# A nanobody against a PucR family transcriptional regulator

The target was a PucR family transcriptional regulator from Actinomycetes, possibly a single domain of it.

Target sequence: MSPSKDLLRTAEVFLDAGGVASIAAAHLHVHRTTLYYRLSRITETTGLDLQDGLDRLTLHLAIKAAKVCGYL

Starting nanobody: EVQLQESGGGLVQAGGSLRLSCAASGRTSSISNMGWFRQAPGKEREFVAEIEFSGDSTYYADSVKGRFTISRDNAKNTVYLQMNSLKPEDTAVYYCAAQPGRNILKFYWGQGTQVTVSS

A model of the two together, with the target as the first chain:
């Protein structure tokens, strides 16, 4: 199952913030626990571990590429 | 290895109150915070309230601030959600959630308890 556009936006904001949850939550105007829940959904959907640097890079690149190609 | 069991849900008229309980069992010493989410039909599960076990800091969704209070009983590994001034839009399945301290993307979930607020 593919993540929703809202989940992917959450992931992008988190990854653009260098994986700093407090910065990402502030940008999204949500509590950090909401952010963690959404990130856990992304992990479940993609199988990527967002605490692992290479998995973060994989997802971050995929999101940016999808935006360039018009899928987001 | 944490099991969560909710109780206290039910049917209540608008303006009324309910108190939800969540008892944690298993490896409860690893839990760093507990809280509540809720899910209405056709909606994504949303954050309601959280209490951190270090310092007992509490956090609430804007939609429930001033009406809901989260608290805990350390002796019983139990967390409570006091819901006052209930509105029909509070109708949802309420889920207890717990997070371990070292894996912040791991959530343990209860089975959920239905809260229905009639007008």
């Amino acid at each position: 199952m593919s993540p929703s556009k809202d989940l992917l936006r959450t992931a992008e904001v988190f990854l653009d913030a260098g994986g700093v949850a407090s910065i990402a939550a502030a940008h999204l105007h949500v509590h950090r626990t909401t952010l963690y829940y959404r990130l856990s959904r992304i992990t479940e959907t993609t199988g990527l571990d967002l605490q692992d640097g290479l998995d973060r890079l994989t997802l971050h690149l995929a999101i940016k590429a999808a935006k360039v190609c018009g899928y987001l | 290895e944490v099991q969560l069991q909710e109780s206290g849900g039910g049917l209540v008229q608008a303006g009324g109150s309910l108190r939800l309980s969540c008892a944690a069992s298993g490896r409860t010493s690893s839990i760093s915070n507990m809280g509540w989410f809720r899910q209405a039909p056709g909606k994504e599960r949303e954050f309601v309230a959280e209490i951190e076990f270090s310092g007992d800091s509490t956090y609430y969704a804007d939609s429930v601030k001033g009406r809901f209070t989260i608290s805990r009983d350390n002796a019983k590994n139990t967390v409570y959600l006091q819901m006052n001034s209930l509105k029909p839009e509070d109708t949802a399945v309420y889920y207890c959630a717990a997070q371990p301290g070292r894996n912040i993307l791991k959530f343990y979930w209860g089975q959920g308890t239905q809260v229905t607020v009639s007008s």

Residues are numbered sequentially along each chain, not by an antibody scheme. Every structure and binding outcome here was computed, not measured.

The starting design sat against the target's helical stretch from R32 to S40 and the adjoining loop residue H31. In CDR3, F107 lay against target T33, Y36, Y37 and S40, while I104 and L105 met Y36. In CDR2, E50 and E52 formed salt bridges with target R32, and Y59 rested on H31. Framework residues F37, R45, F47 and W109 together covered target H31, T33 and Y37, and E44 paired with target R41.

Each mutant was made from the working design, the best so far, and compared with it. All mutations are in the nanobody.

## The CDR loops around target H31 and Y36

Y59M + I104F + L105Y replaced side chains touching target H31, Y36, and Y36 and L39, respectively. Predicted binding was essentially unchanged, and the starting design stayed. M59 and F104 kept the old contacts, while Y105 also reached target F14, L50 and Q51. The wider footprint brought no net benefit, though the mutations could have offset one another.

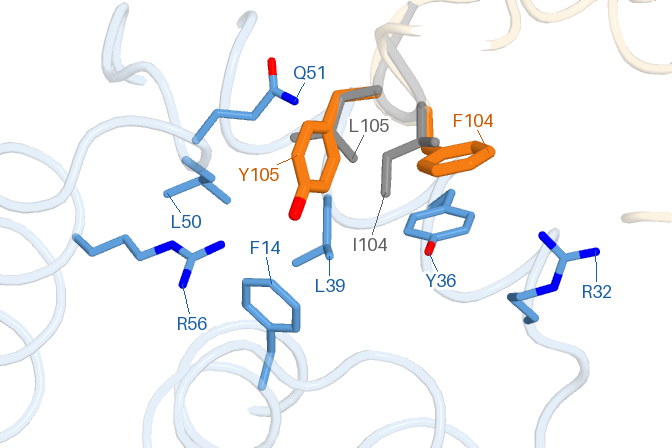
L105Y and I104F near target F14, Y36, L39, L50 and Q51, with old side chains in gray, new ones in orange and target residues in blue. These views use one predicted model apiece and draw its polar contacts as dashes; some don't hold up in repeat predictions, and the text doesn't count them.

S32E put a negative charge on a CDR1 position that had no consistent contact with the target. It was predicted to leave the complex about as stable and was not kept. The glutamate found no partner either.

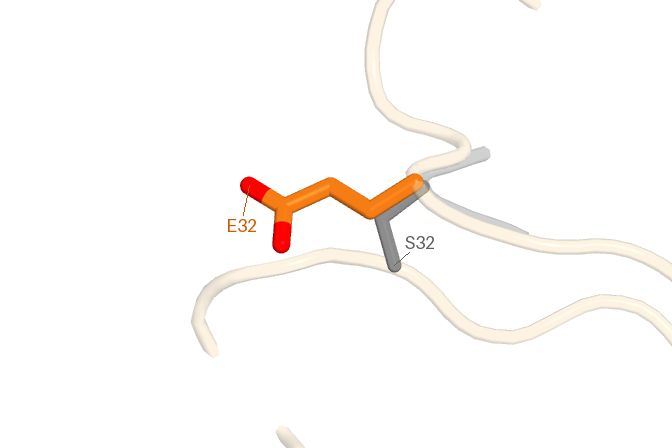
S32E, with no target residue near enough to be drawn.

I104D swapped the hydrophobic side chain on target Y36 for a short acid. Computed binding hardly moved, so isoleucine remained. D104 only grazed Y36, and F107 lost target S40, but hydrogen bonds appeared from Q99 and the R102 backbone to target R32, and from N103 to Y36. These may have compensated for the lost packing.

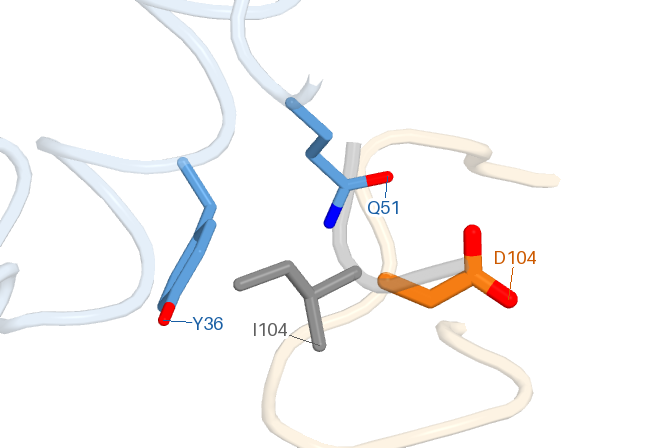
I104D beside target Y36 and Q51.

I104Y put an aromatic ring at the same contact with target Y36. It was predicted neither to boost nor to diminish binding, and was set aside. Y104 still lay against Y36, so the extra bulk apparently added little.

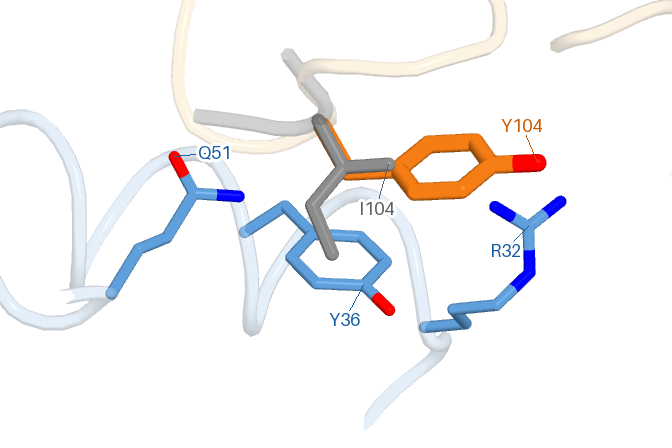
I104Y with target R32, Y36 and Q51.

F107H changed the ring nestled among target T33, Y36, Y37 and S40. This was predicted to destabilize the complex severely, and phenylalanine stayed. The mutant could not be placed reliably on the target. Histidine is smaller and more polar, and probably could not replace the hydrophobic packing.

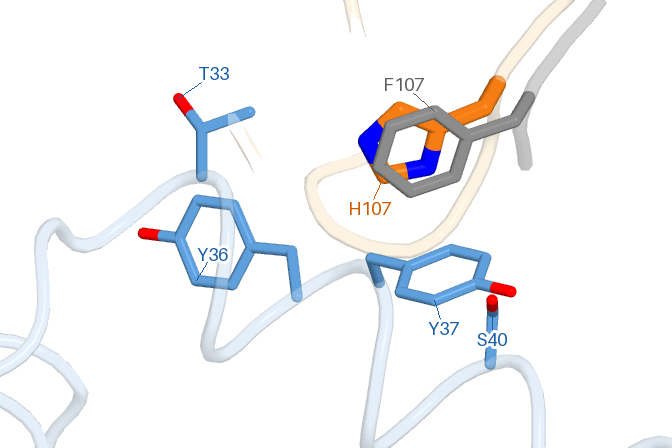
F107H among target T33, Y36, Y37 and S40.

## CDR2 and CDR3 at either end of the helix

Y59H shrank the ring resting on target H31. Predicted stability was about the same, and the mutation was dropped. H59 kept that contact, suggesting the tyrosine hydroxyl was dispensable.

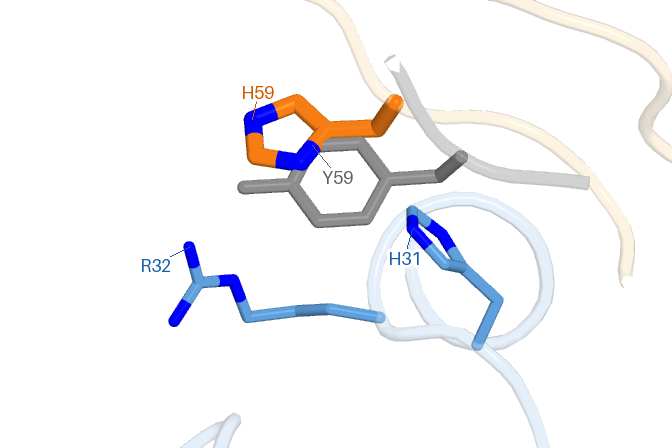
Y59H next to target H31 and R32.

Y59W enlarged the same ring on target H31. The mutation was predicted to stabilize the complex, and this mutant became the working design. W59 touched both H31 and R32, plausibly because the broad indole could span neighbors that the smaller rings did not.

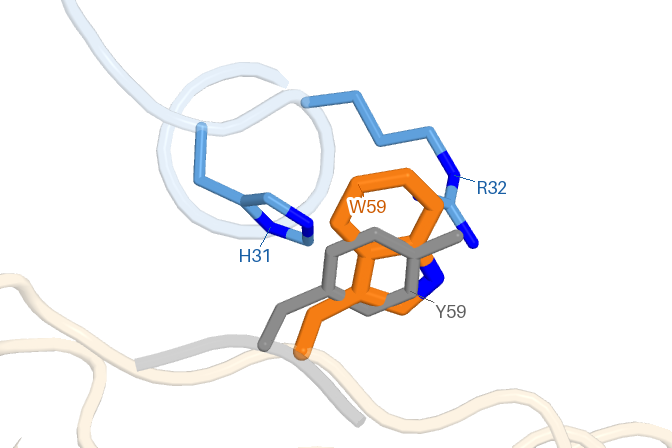
Y59W next to target H31 and R32.

W59Y + I104L + L105M restored the tyrosine and altered two CDR3 residues. In the working design, W59 touched target H31 and R32, I104 only brushed Q51, and L105 met Y36, L39 and L50. The combination was predicted to boost binding, and all three mutations were carried forward. Y59 gave up R32, L104 settled on Y36, and M105 lay against F14, L39 and L50, while nanobody E50 gained packing with target T33. Flexible methionine may suit that hydrophobic patch, but its effect was not separated from that of L104.

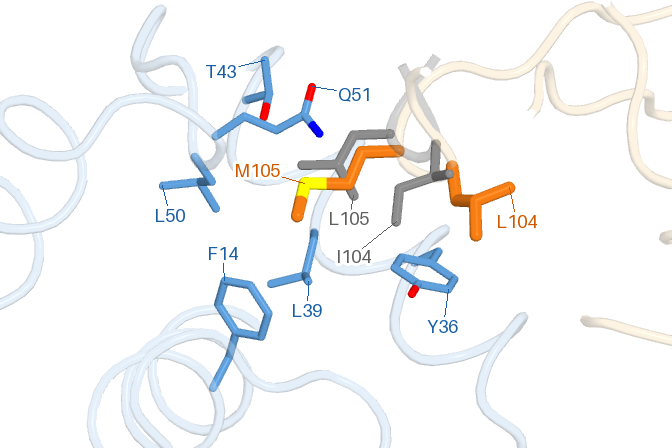
L105M and I104L with target F14, Y36, L39, L50 and Q51.

## The helix face and its surroundings

F107W put a larger ring into the site formed by target T33, Y36, Y37 and S40. Binding was predicted to diminish sharply, so the working design stood. W107 retained only T33, and new contacts from M105 to target Y36 and Q51 did not make up for it. The indole was probably too large to seat properly.

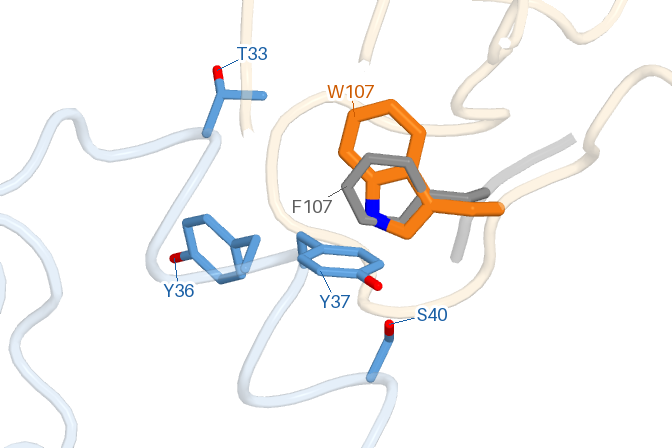
F107W among target T33, Y36, Y37 and S40.

S32E was tried in this newer background, where the serine still had no lasting target contact. It was predicted to destabilize the complex and was discarded. E32 remained unpaired, and nanobody E50 lost its packing with target T33. The contacts do not clearly explain why a previously neutral mutation now carried a cost.

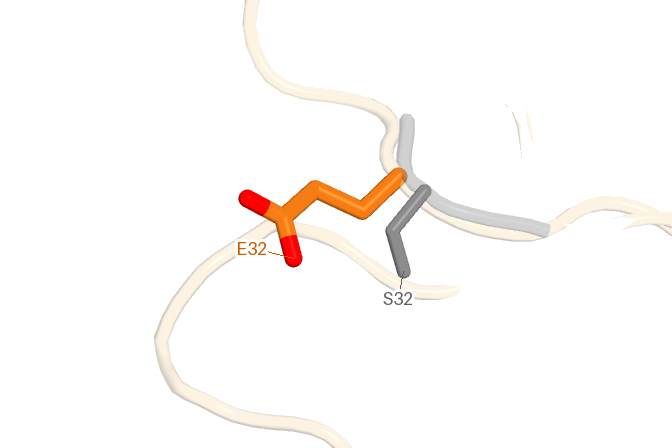
S32E, with no target residue within drawing distance.

F107Y added a hydroxyl to the ring contacting target T33, Y36, Y37 and S40. The complex was predicted to be strongly destabilized, and F107 was retained. Y107 held Y36 and Y37 but lost T33 and S40. Together with the histidine and tryptophan results, this suggested a snug site with little tolerance for polar atoms or a different shape.

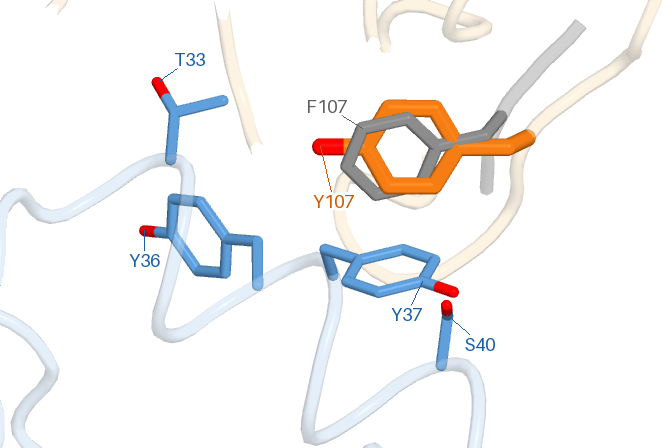
F107Y among target T33, Y36, Y37 and S40.

E52Q + Y59L + F107Y combined that tyrosine with changes to a salt-bridge partner of target R32 and the ring on H31. This mutant was predicted to diminish binding greatly and was rejected. Q52 had no regular partner, L59 only skimmed target T33, and Y107 touched just Y37 and S40. Nanobody F37 and E50 lost contacts with T33, and F47 with H31, although E44 gained a salt bridge to target R38 and M105 reached Y36. F107Y alone had been very costly, so the other mutations could not be judged.

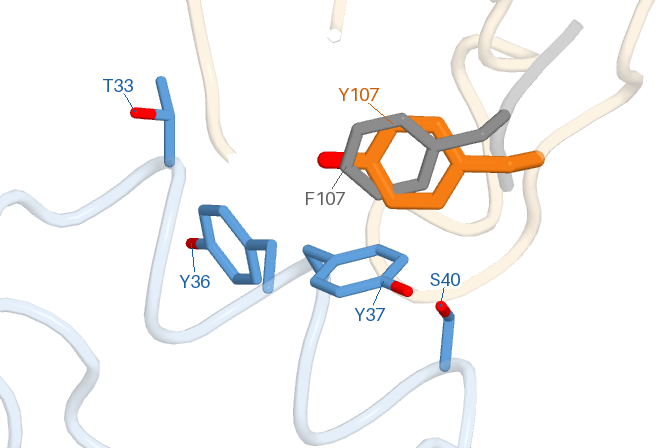
F107Y, from the triple mutant, with target T33, Y36, Y37 and S40.

## Around target R32, T33 and L39

N33I made a CDR1 residue hydrophobic where the asparagine had no persistent target contact. The prediction was a more stable complex, and the mutant became the working design. I33 only lightly touched target R32, while nanobody E50 gained a hydrogen bond to H31 and lost packing with T33. The benefit may have been indirect, through the positioning of E50.

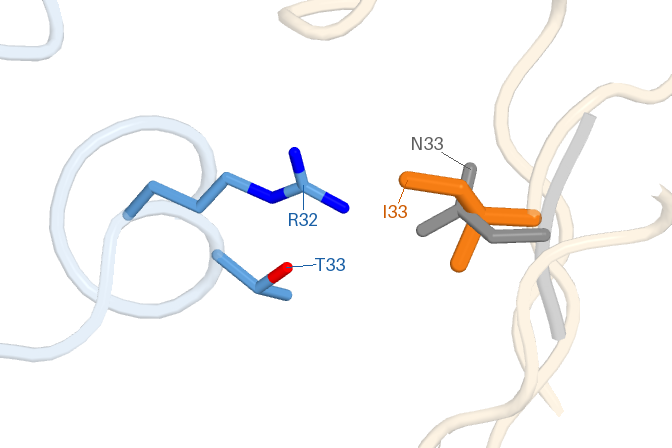
N33I near target R32 and T33.

Y59L + L104Y + M105W altered the residues touching target H31, Y36, and the patch of F14, Y36, L39 and L50, respectively. Together they were predicted to destabilize the complex substantially, and none was kept. L59 stayed on H31 and W105 added Q51, but Y104 left Y36 and only grazed Q51. Nanobody E50 lost packing with H31, and N103 with Q51. Two bulky neighbors may have crowded CDR3, though no single mutation could be blamed.

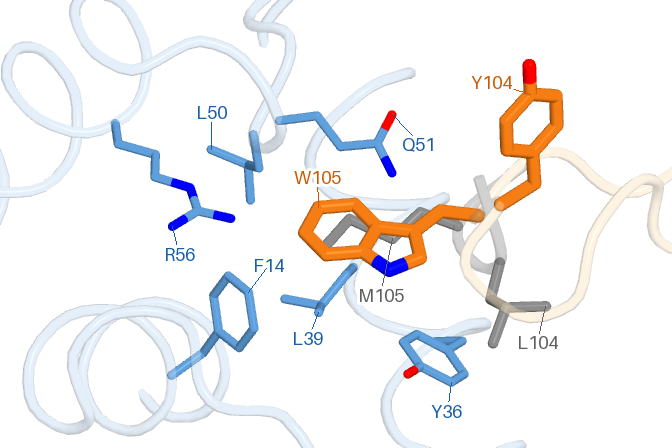
M105W and L104Y with target F14, Y36, L39, L50 and Q51.

E52R reversed the charge of a residue salt-bridged to target R32. Predicted binding stayed about level, and glutamate was retained. R52 sat close to the like-charged R32, so the contacts do not explain this tolerance. Perhaps the bridge was exposed to solvent and contributed little.

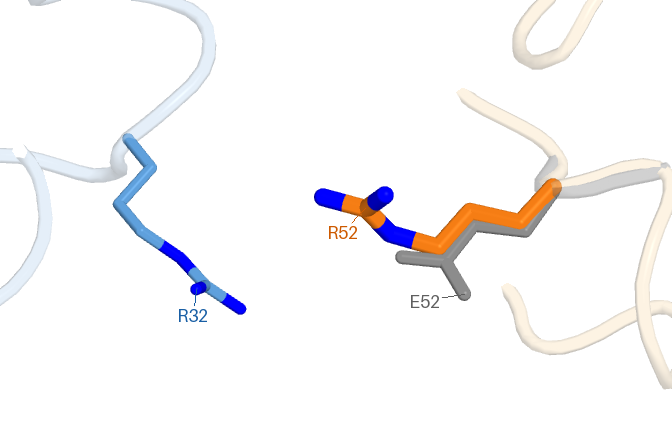
E52R beside target R32.

Q99T shortened a CDR3 residue that only brushed target T33 and Y36. A large drop in binding was predicted, and Q99 stayed. T99 made no consistent contact, but losing such light contacts hardly explains the size of the effect. The glutamine may have supported the shape of CDR3.

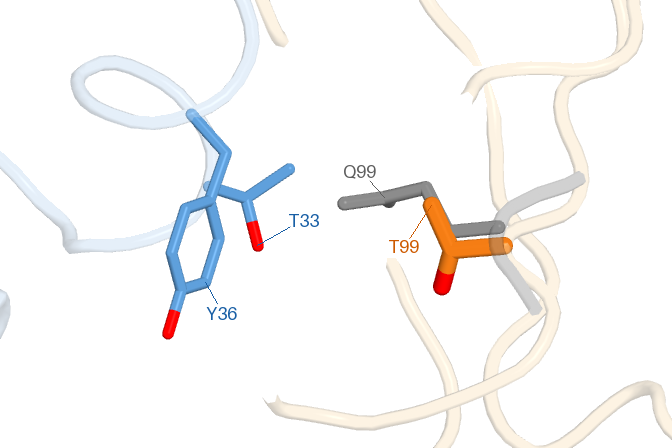
Q99T near target T33 and Y36.

G55D added an acid at a CDR2 position with no regular target contact. It had no appreciable predicted effect and was not adopted. D55 likewise found no partner.

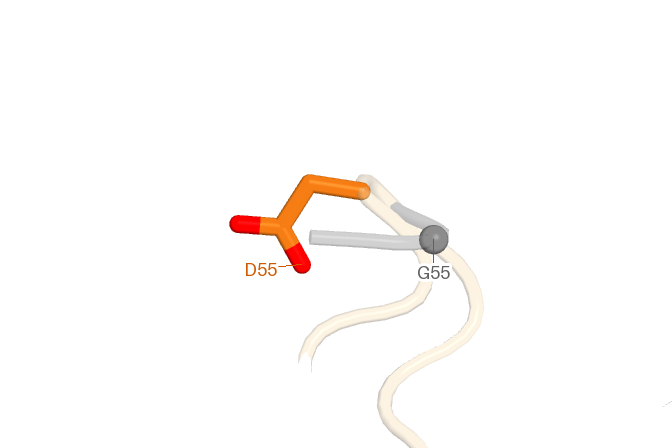
G55D, with no target residue close enough to be shown.

## The resulting interface

The best design carried N33I + I104L + L105M and was predicted to bind far better than the start, with moderate confidence in the modelled interface.

Final nanobody: EVQLQESGGGLVQAGGSLRLSCAASGRTSSISIMGWFRQAPGKEREFVAEIEFSGDSTYYADSVKGRFTISRDNAKNTVYLQMNSLKPEDTAVYYCAAQPGRNLMKFYWGQGTQVTVSS

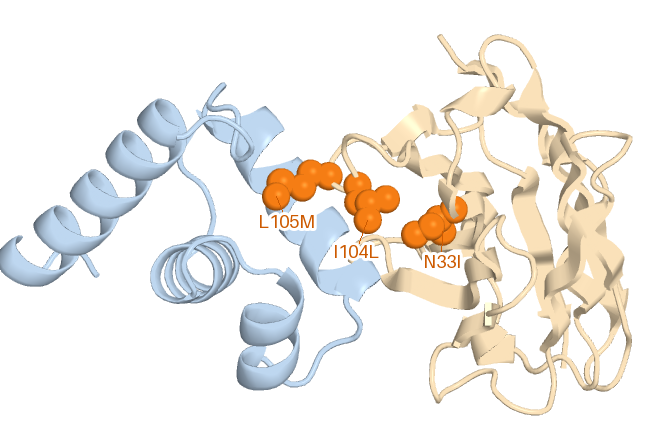
The whole final complex, with the target in pale blue, the nanobody in pale orange and side chains that differ from the start as orange spheres.

## What the predictions favor

The predictions favored phenylalanine at nanobody position 107, seated among target T33, Y36, Y37 and S40, and glutamine at 99. They favored aliphatic L104 and M105 as a pair, covering target Y36, F14, L39 and L50, along with isoleucine at 33. Position 59 accepted different rings against target H31, with tryptophan helping in the starting background.

Nanobody E50 supplied a salt bridge to target R32 and hydrogen bonds to H31 and T33, while framework F37, R45, F47 and W109 covered H31, T33 and Y37. None of these nanobody residues was mutated, so their importance is inferred from contacts alone. The charge at 52 seemed to matter little.

The predictions argued against histidine, tyrosine or tryptophan at 107, threonine at 99, glutamate at 32 in the later background, and the combination Y59L + L104Y + M105W. Touching more target residues did not by itself improve predicted binding.